A binder for the bacterial peptidase of the S24, S26A and S26B group has to recognize two kinds of surface at once. A helix presents mostly nonpolar side chains, while the strand beside it offers backbone hydrogen bonds among long, charged arginines. The chemical problem is to cover the first without leaving the polar groups of the second short of partners.

The target sequence is: MIIPAREFMPLVLAALESNQRVRMTAMGSSMFPFIRGGDVVEIEPIRSPPVAGDVVLAQRALMPQGERYVVHRIVRIEGEMYFLRGDAQKNCEGPFTRRDILGRAVLVFQKGRVHRLDHGIWRRAGFAWNRCAPLNLWLFQLTRQFQRKRK

The starting binder is a nanobody: QVQLVESGGGLVQAGDSLRVSCAGSGFTFSDYVMGWFRQAPGKEREFVASIFGNGVTNYADSVRGRFTISRDNAESMMYLQMNSLKPEDTAVYYCAANKVFSAGDTEPSPSGYWGQGTQVTVSS

Folding the sequences together gives this model.
């Protein structure tokens, strides 16, 4: 039985607090195309301050339980405040504090392939893509239209 | 393949103690952070306790001081000792496991596993 990421979060957080890497299944399409729904993402503890371009696991203060956690990209840092945006989303979300940043996404597993999110081409392409609104939104919308037309 | 099987549930009176167990198979038990969750009728599944391969534990506030989680890696067993039980503790109790990883391990694996659950009922 595969545990949905939301219900599994207490074990994920326990692993991160004990300085261990852990994996979770991505839900939804907010990080399309670099993280797709159903992909497995490996999260590591935060050992050094996160920087813009990092993909992070973050908590949302005062959100309903099902919406409390996100895996999104840091697009801007102002002092000790972090602002995040999904690669397929229009608007930034924040501010997040350092304590709200629970872990850094380092690997994504897609259809038997592994990609690095913390450095290299996949990171650089994702960060550049995130900064190219509205093009990223238009391409995402086209992809969803194709998915609707397919059985 | 990976299996988690809970046992030891039953009907007890408020104030009693009960111990539930989780047997794991198909994996290296010490590589997993293990936990107990519970689900009362009509409610979402909630965290109860977790334990690492090295014995480090965490507890939900509602059970801290009353419940004790433990594990035996050699026998691939995890336990939850529940003392001072209350009617509010009535739920199906689920065993859960998530693998923890070292840097450089790129082999694909599922994120985690659930057992089938064991019913605990506490009457007043």
């Amino acid at each position: 039985m595969i545990i949905p990421a939301r219900e599994f979060m207490p074990l994920v957080l326990a692993a991160l607090e004990s300085n261990q890497r852990v994996r979770m299944t991505a839900m939804g399409s907010s990080m399309f195309p670099f993280i797709r729904g159903g992909d497995v993402v490996e999260i590591e503890p935060i050992r050094s301050p996160p920087v813009a371009g990092d993909v992070v696991l973050a908590q949302r203060a005062l959100m309903p339980q099902g919406e409390r956690y996100v895996v999104h990209r840091i697009v801007r840092i102002e002092g000790e405040m972090y602002f995040l945006r999904g690669d397929a989303q229009k608007n930034c979300e924040g501010p997040f504090t350092r304590r709200d940043i629970l872990g850094r996404a380092v690997l994504v597993f897609q259809k038997g392939r592994v990609h690095r999110l913390d450095h290299g081409i996949w990171r650089r392409a994702g960060f550049a893509w995130n900064r190219c609104a509205p093009l990223n939104l238009w391409l995402f919308q086209l992809t969803r239209q194709f998915q609707r037309k397919r059985k | 393949q990976v299996q988690l099987v809970e046992s030891g549930g039953g009907l007890v009176q408020a104030g009693d103690s009960l111990r539930v167990s989780c047997a794991g198979s198909g994996f290296t038990f010490s590589d997993y952070v293990m936990g107990w969750f519970r689900q009362a009728p009509g409610k979402e599944r909630e965290f109860v306790a977790s334990i690492f391969g090295n014995g480090v534990t965490n507890y939900a506030d509602s059970v801290r001081g009353r419940f004790t989680i433990s594990r035996d890696n050699a026998e691939s067993m995890m336990y939850l000792q529940m003392n001072s039980l209350k009617p509010e503790d009535t739920a199906v109790y689920y065993c859960a496991a998530n693998k923890v990883f070292s840097a450089g391990d790129t082999e694909p694996s599922p994120s985690g596993y659930w057992g089938q659950g064991t019913q605990v009922t506490v009457s007043s």

Residues are numbered sequentially along each chain, not by an antibody scheme. Every structure here is predicted, and every statement about binding is inferred from those predictions without any measurement. Each variant is compared with the parent, the best design up to that point.

The first variant combines F101D and Y113I in the binder's CDR3 loop. Phe101 lies against target Arg21, Val22 and Arg23 and forms a backbone hydrogen bond with Arg21, while Tyr113 grazes target Met1, Ile3 and Phe8. The pair is predicted to be damaging. No reliable pose emerges, and neither swap can be blamed separately.

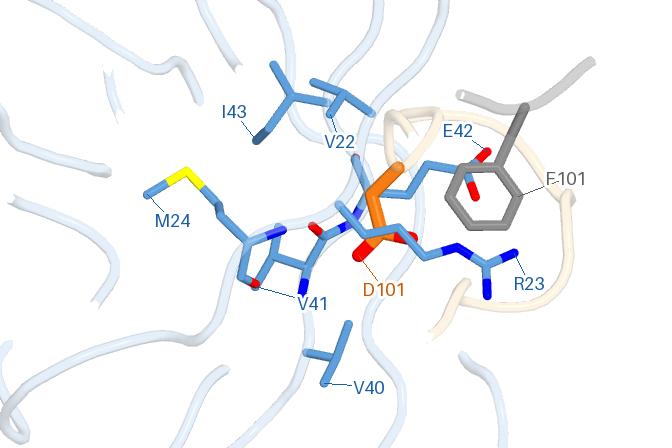
F101D laid onto the parent's pose near target Val22, Arg23 and Glu42, with the old side chain gray, the new one orange and target residues blue. In every panel, a dashed line is a polar contact in that particular model; the description keeps to bonds found in a majority of the models.

F101W enlarges the same ring, and P110F replaces a CDR3 proline resting on target Ile2. This variant scores below the parent. The model cannot place it with confidence, perhaps because one or both larger rings crowd the interface.

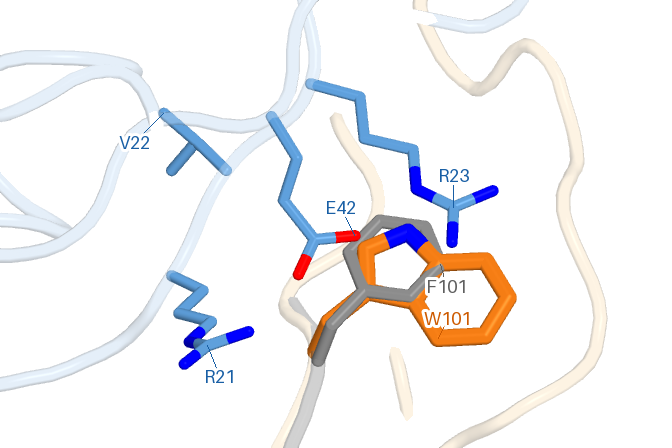
F101W beside target Arg21, Val22, Arg23 and Glu42.

F101L alone exchanges the ring on the target strand for a branched aliphatic group. The swap is expected to reduce affinity. No dependable contacts remain to inspect, but hydrophobicity alone appears insufficient here.

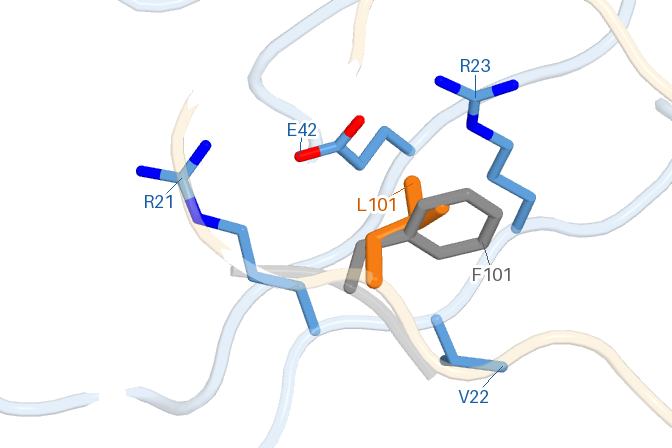
F101L with target Arg21, Val22 and Arg23.

N98W accompanies F101N, which puts a small amide in place of that ring. In CDR3, Asn98 touches target Phe8 and Leu11 and hydrogen-bonds to the backbone of Arg23. By the model, this variant is less likely to bind. Its pose is uncertain, and either altered contact could be responsible.

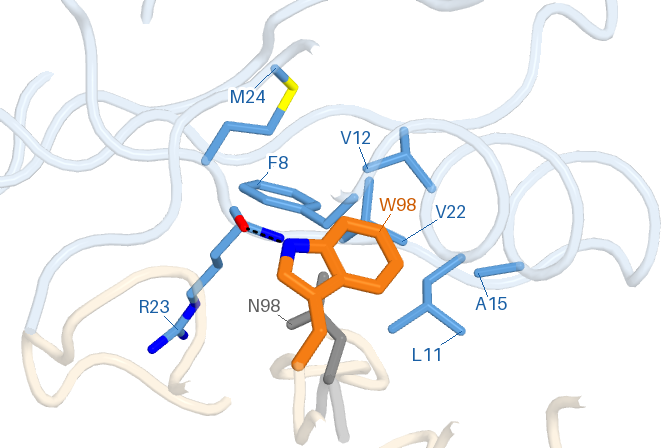
N98W among target Phe8, Leu11, Val12 and Arg23.

G112P changes a CDR3 glycine that skims the target's first three residues and Phe8. It is predicted to destabilize the complex. No clear pose results; the loop may need glycine's small size or backbone freedom.

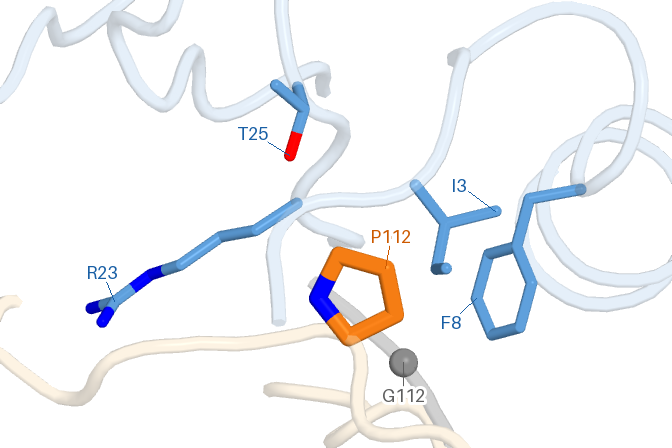
G112P near target Ile3, Phe8, Arg23 and Thr25.

V33Y alters a CDR1 valine lying against target Leu11, and T106L alters a CDR3 threonine that brushes target Arg23, Leu107, Phe109 and Val114. Together they score below the parent. Tyrosine may be too bulky beside the helix, although no trustworthy pose is available to check this.

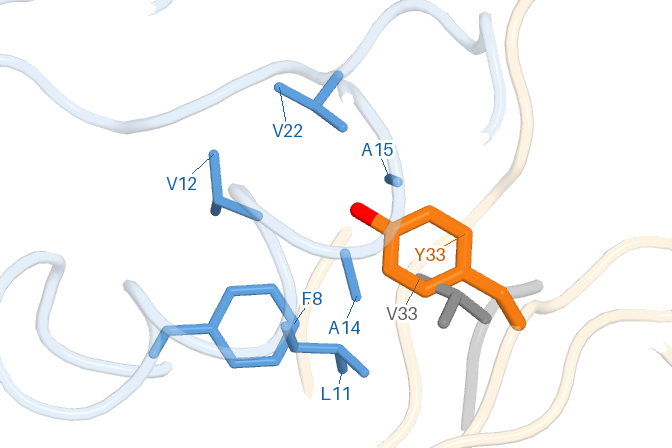
V33Y facing target Leu11, Ala14 and Ala15.

G35S adds a small polar side chain in CDR1, where Gly35 only just reaches target Leu11. The swap is predicted to be damaging. The binder has no settled placement, possibly because this spot lacks room for a side chain or a partner for a hydroxyl.

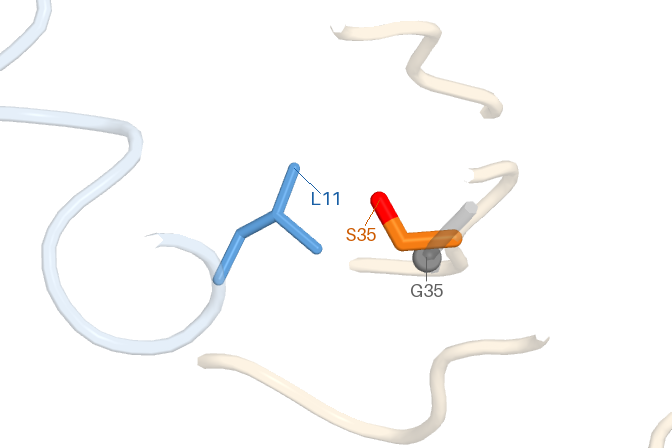
G35S beside target Leu11.

G112H and Y113N change neighboring CDR3 residues, both in light contact with target Met1, Ile3 and Phe8. The pair is expected to reduce affinity. The pose is unresolved; a need for glycine at binder position 112 would fit, but losing the tyrosine may also matter.

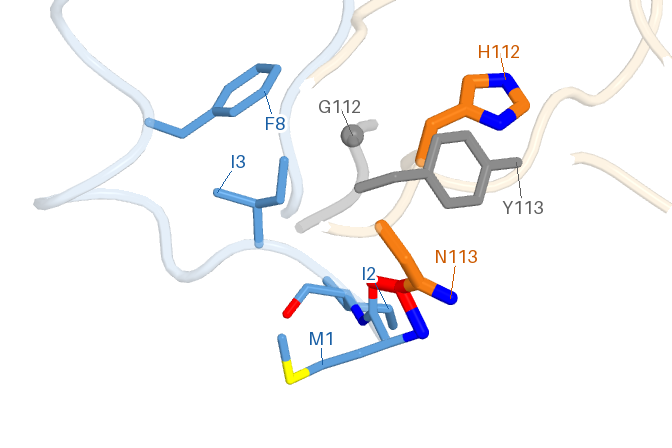
G112H and Y113N near target Met1, Ile2, Ile3 and Phe8.

K99W and F101W put tryptophans in CDR3, where Lys99 grazes and Phe101 covers the target stretch from Arg21 to Arg23. The variant scores below the parent, which is still the starting nanobody. Without a credible pose, contacts cannot explain the result.

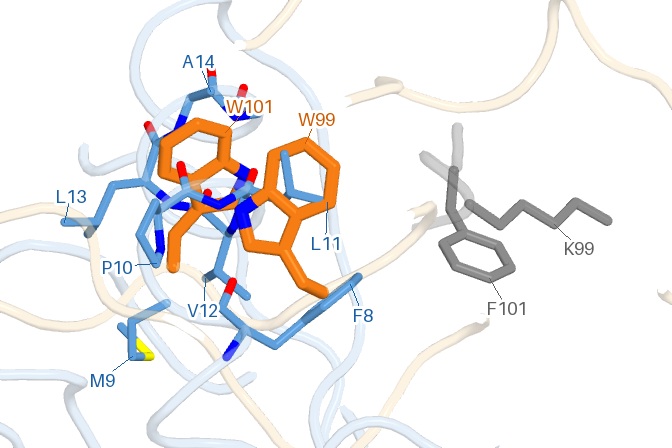
K99W and F101W laid onto the parent's pose, with target residues Phe8 through Ala15.

N98L and S109I make two polar CDR3 positions aliphatic. Asn98 sits against target Phe8 and Leu11, and both it and Ser109 hydrogen-bond to target Arg23. The pair is predicted to be advantageous, and this variant becomes the parent. Leu98 now meets target Leu11 and Val12, while Ile109 only brushes Arg23. Binder Ser111 shifts from target Met24 and Thr25 to Arg23, bonding to its backbone, and binder Val33 loses its contact with Leu11. Leucine plausibly suits the nonpolar helix face better than an amide does, though neither swap is tested alone.

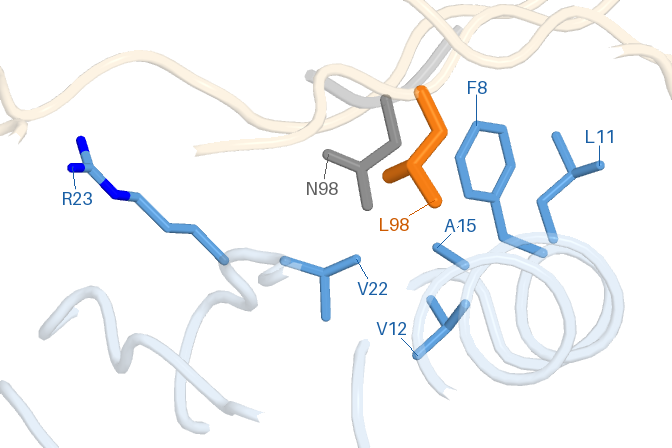
N98L among target Phe8, Leu11, Val12 and Val22.

F101A removes the ring from the target strand, and S111P replaces the CDR3 serine now bonded to target Arg23. The combination is predicted to destabilize the complex. Ala101 keeps the backbone bond to Arg21 but loses Val22 and Arg23, Pro111 merely grazes target Ile3, and binder Pro108 loosens from target Phe109. New contacts from binder Leu98 to Val22 and Ile109 to Arg23 apparently do not compensate.

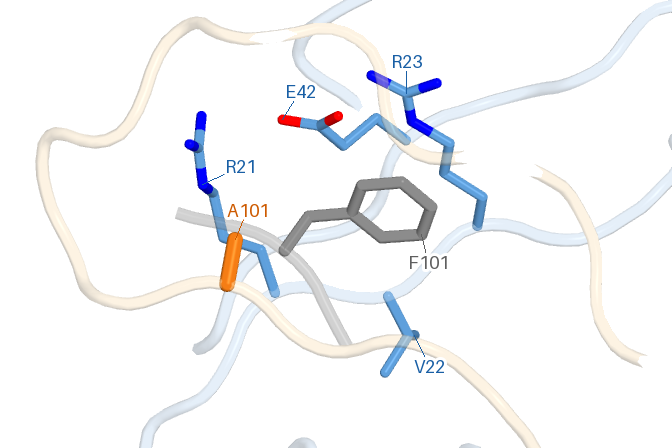
F101A beside target Arg21, Val22, Arg23 and Glu42.

N58S shortens a CDR2 residue that has no persistent target contact. It is predicted to be tolerated, scoring about level with the parent, and is not carried forward. Ser58 also stays free of the target, which probably explains the indifference.

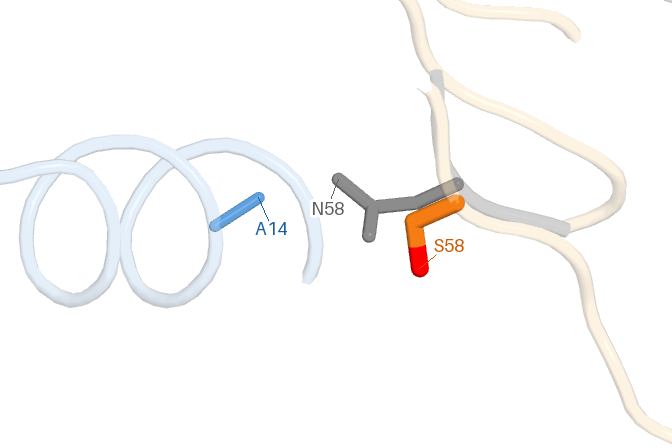
N58S with target Ala14.

T106R is paired with S111P. Thr106 lightly touches target Arg23, Phe109 and Val114, while Ser111 bonds to the Arg23 backbone. This variant scores above the parent and replaces it. Arg106 lies against target Leu107, despite the like charge of target Arg116 nearby, and Pro111 settles onto Arg23 and Met24. Binder Glu44 also gains a salt bridge to target Arg6. Packing by arginine's long stem and the proline ring may both contribute. Proline is evidently acceptable here, which casts suspicion on F101A in the earlier pairing.

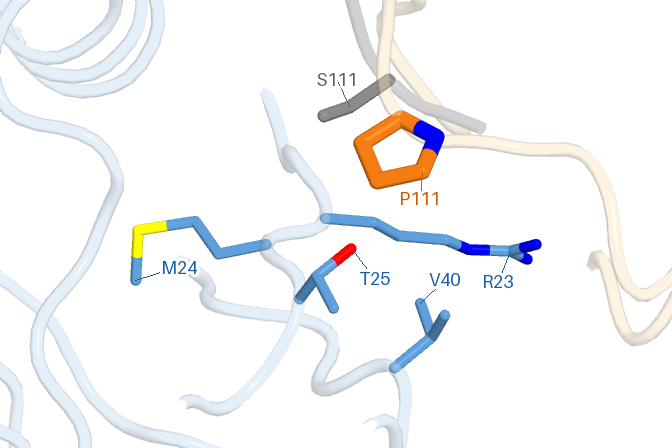
S111P against target Arg23, Met24, Thr25 and Val40.

G35D and P108N change two lightly engaged residues, Gly35 by target Leu11 and the CDR3 Pro108 by target Arg23 and Phe109. By the model, the variant is far less likely to bind. It has no convincing pose, and either the added charge or a loosened loop could be the cause.

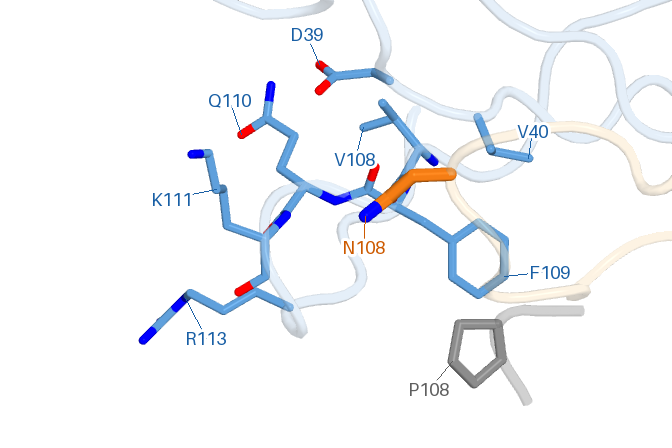
P108N laid onto the parent's pose near target Val108, Phe109 and Gln110.

G35D alone changes only the glycine next to target Leu11. It is predicted to be severely damaging, so this swap suffices for a large loss. The pose is again undefined. As with serine, the likely trouble is a polar side chain in a tight, nonpolar space, and a carboxylate is especially costly to strip of water.

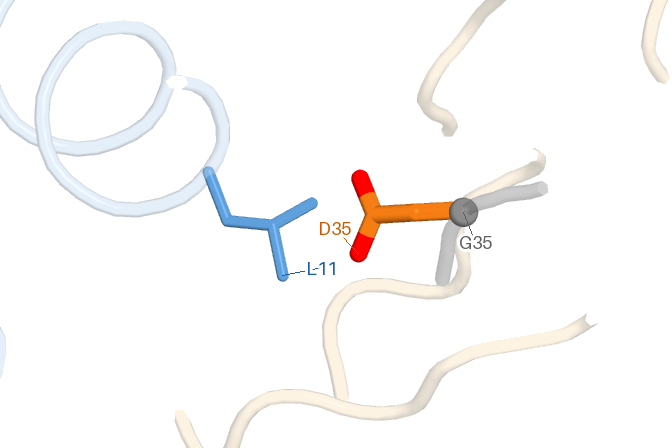
G35D beside target Leu11.

V56R lengthens a CDR2 residue that makes no lasting contact with the target. The swap is expected to enhance affinity, and the variant becomes the parent. Arg56 hydrogen-bonds to target Ser18, suggesting that its reach adds an interaction at the rim without sacrificing others.

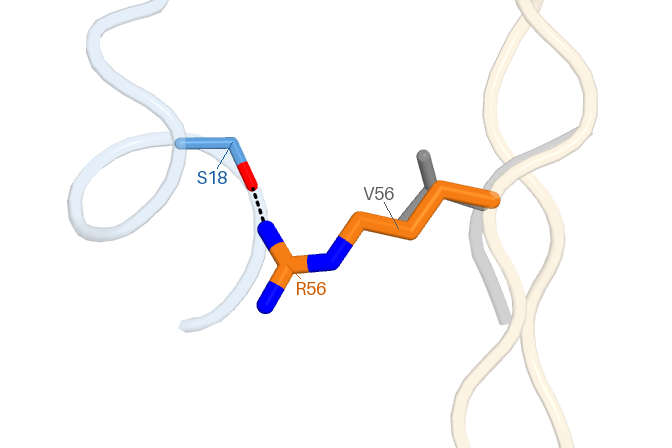
V56R with target Ser18.

F101A, now on its own, trims the ring that covers target Arg21, Val22 and Arg23. The variant scores far below the parent. Ala101 retains the backbone bond and touches Arg21 and target Glu42, but gives up Val22 and Arg23. Binder Ala96 leaves target Phe8, and binder Ile109 loses a backbone hydrogen bond to Arg23, although binder Asp105 gains a salt bridge to that arginine. The ring therefore seems both to cover the strand and to position the surrounding loop.

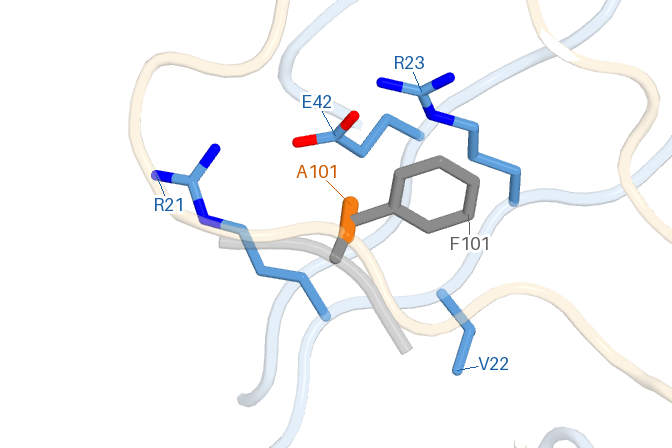
F101A near target Arg21, Val22, Arg23 and Glu42.

The best design overall carries V56R, N98L, T106R, S109I and S111P. It scores far above the starting nanobody, and its interface is predicted with confidence.

Its sequence is: QVQLVESGGGLVQAGDSLRVSCAGSGFTFSDYVMGWFRQAPGKEREFVASIFGNGRTNYADSVRGRFTISRDNAESMMYLQMNSLKPEDTAVYYCAALKVFSAGDREPIPPGYWGQGTQVTVSS

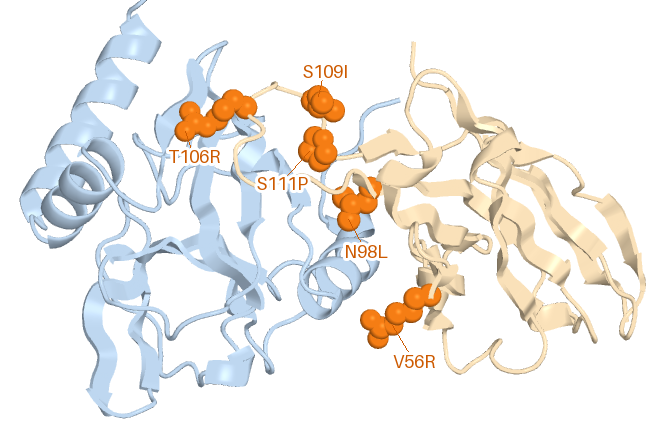
The whole final complex, with the target pale blue, the binder pale orange and the side chains that differ from the start as orange spheres.

The predictions favor a binder that covers the target helix with nonpolar groups: leucine at 98 against target Phe8, Leu11 and Val12, supported by binder Phe37, Phe47, Phe52 and Trp114. Along the strand they favor phenylalanine at 101, with CDR3 backbone hydrogen bonds to target Arg21 and Arg23. At the rim, binder Arg56 supplies a long hydrogen-bond donor for target Ser18. Binder Leu98 with Ile109, and Arg106 with Pro111, are favored as pairs, with their individual shares unknown.

The predictions argue for keeping glycine at binder positions 35 and 112, and especially against aspartate at 35. They also argue against replacing Phe101: leucine and alanine each lower the expected affinity alone, and no combination containing aspartate, asparagine or tryptophan there matches its parent.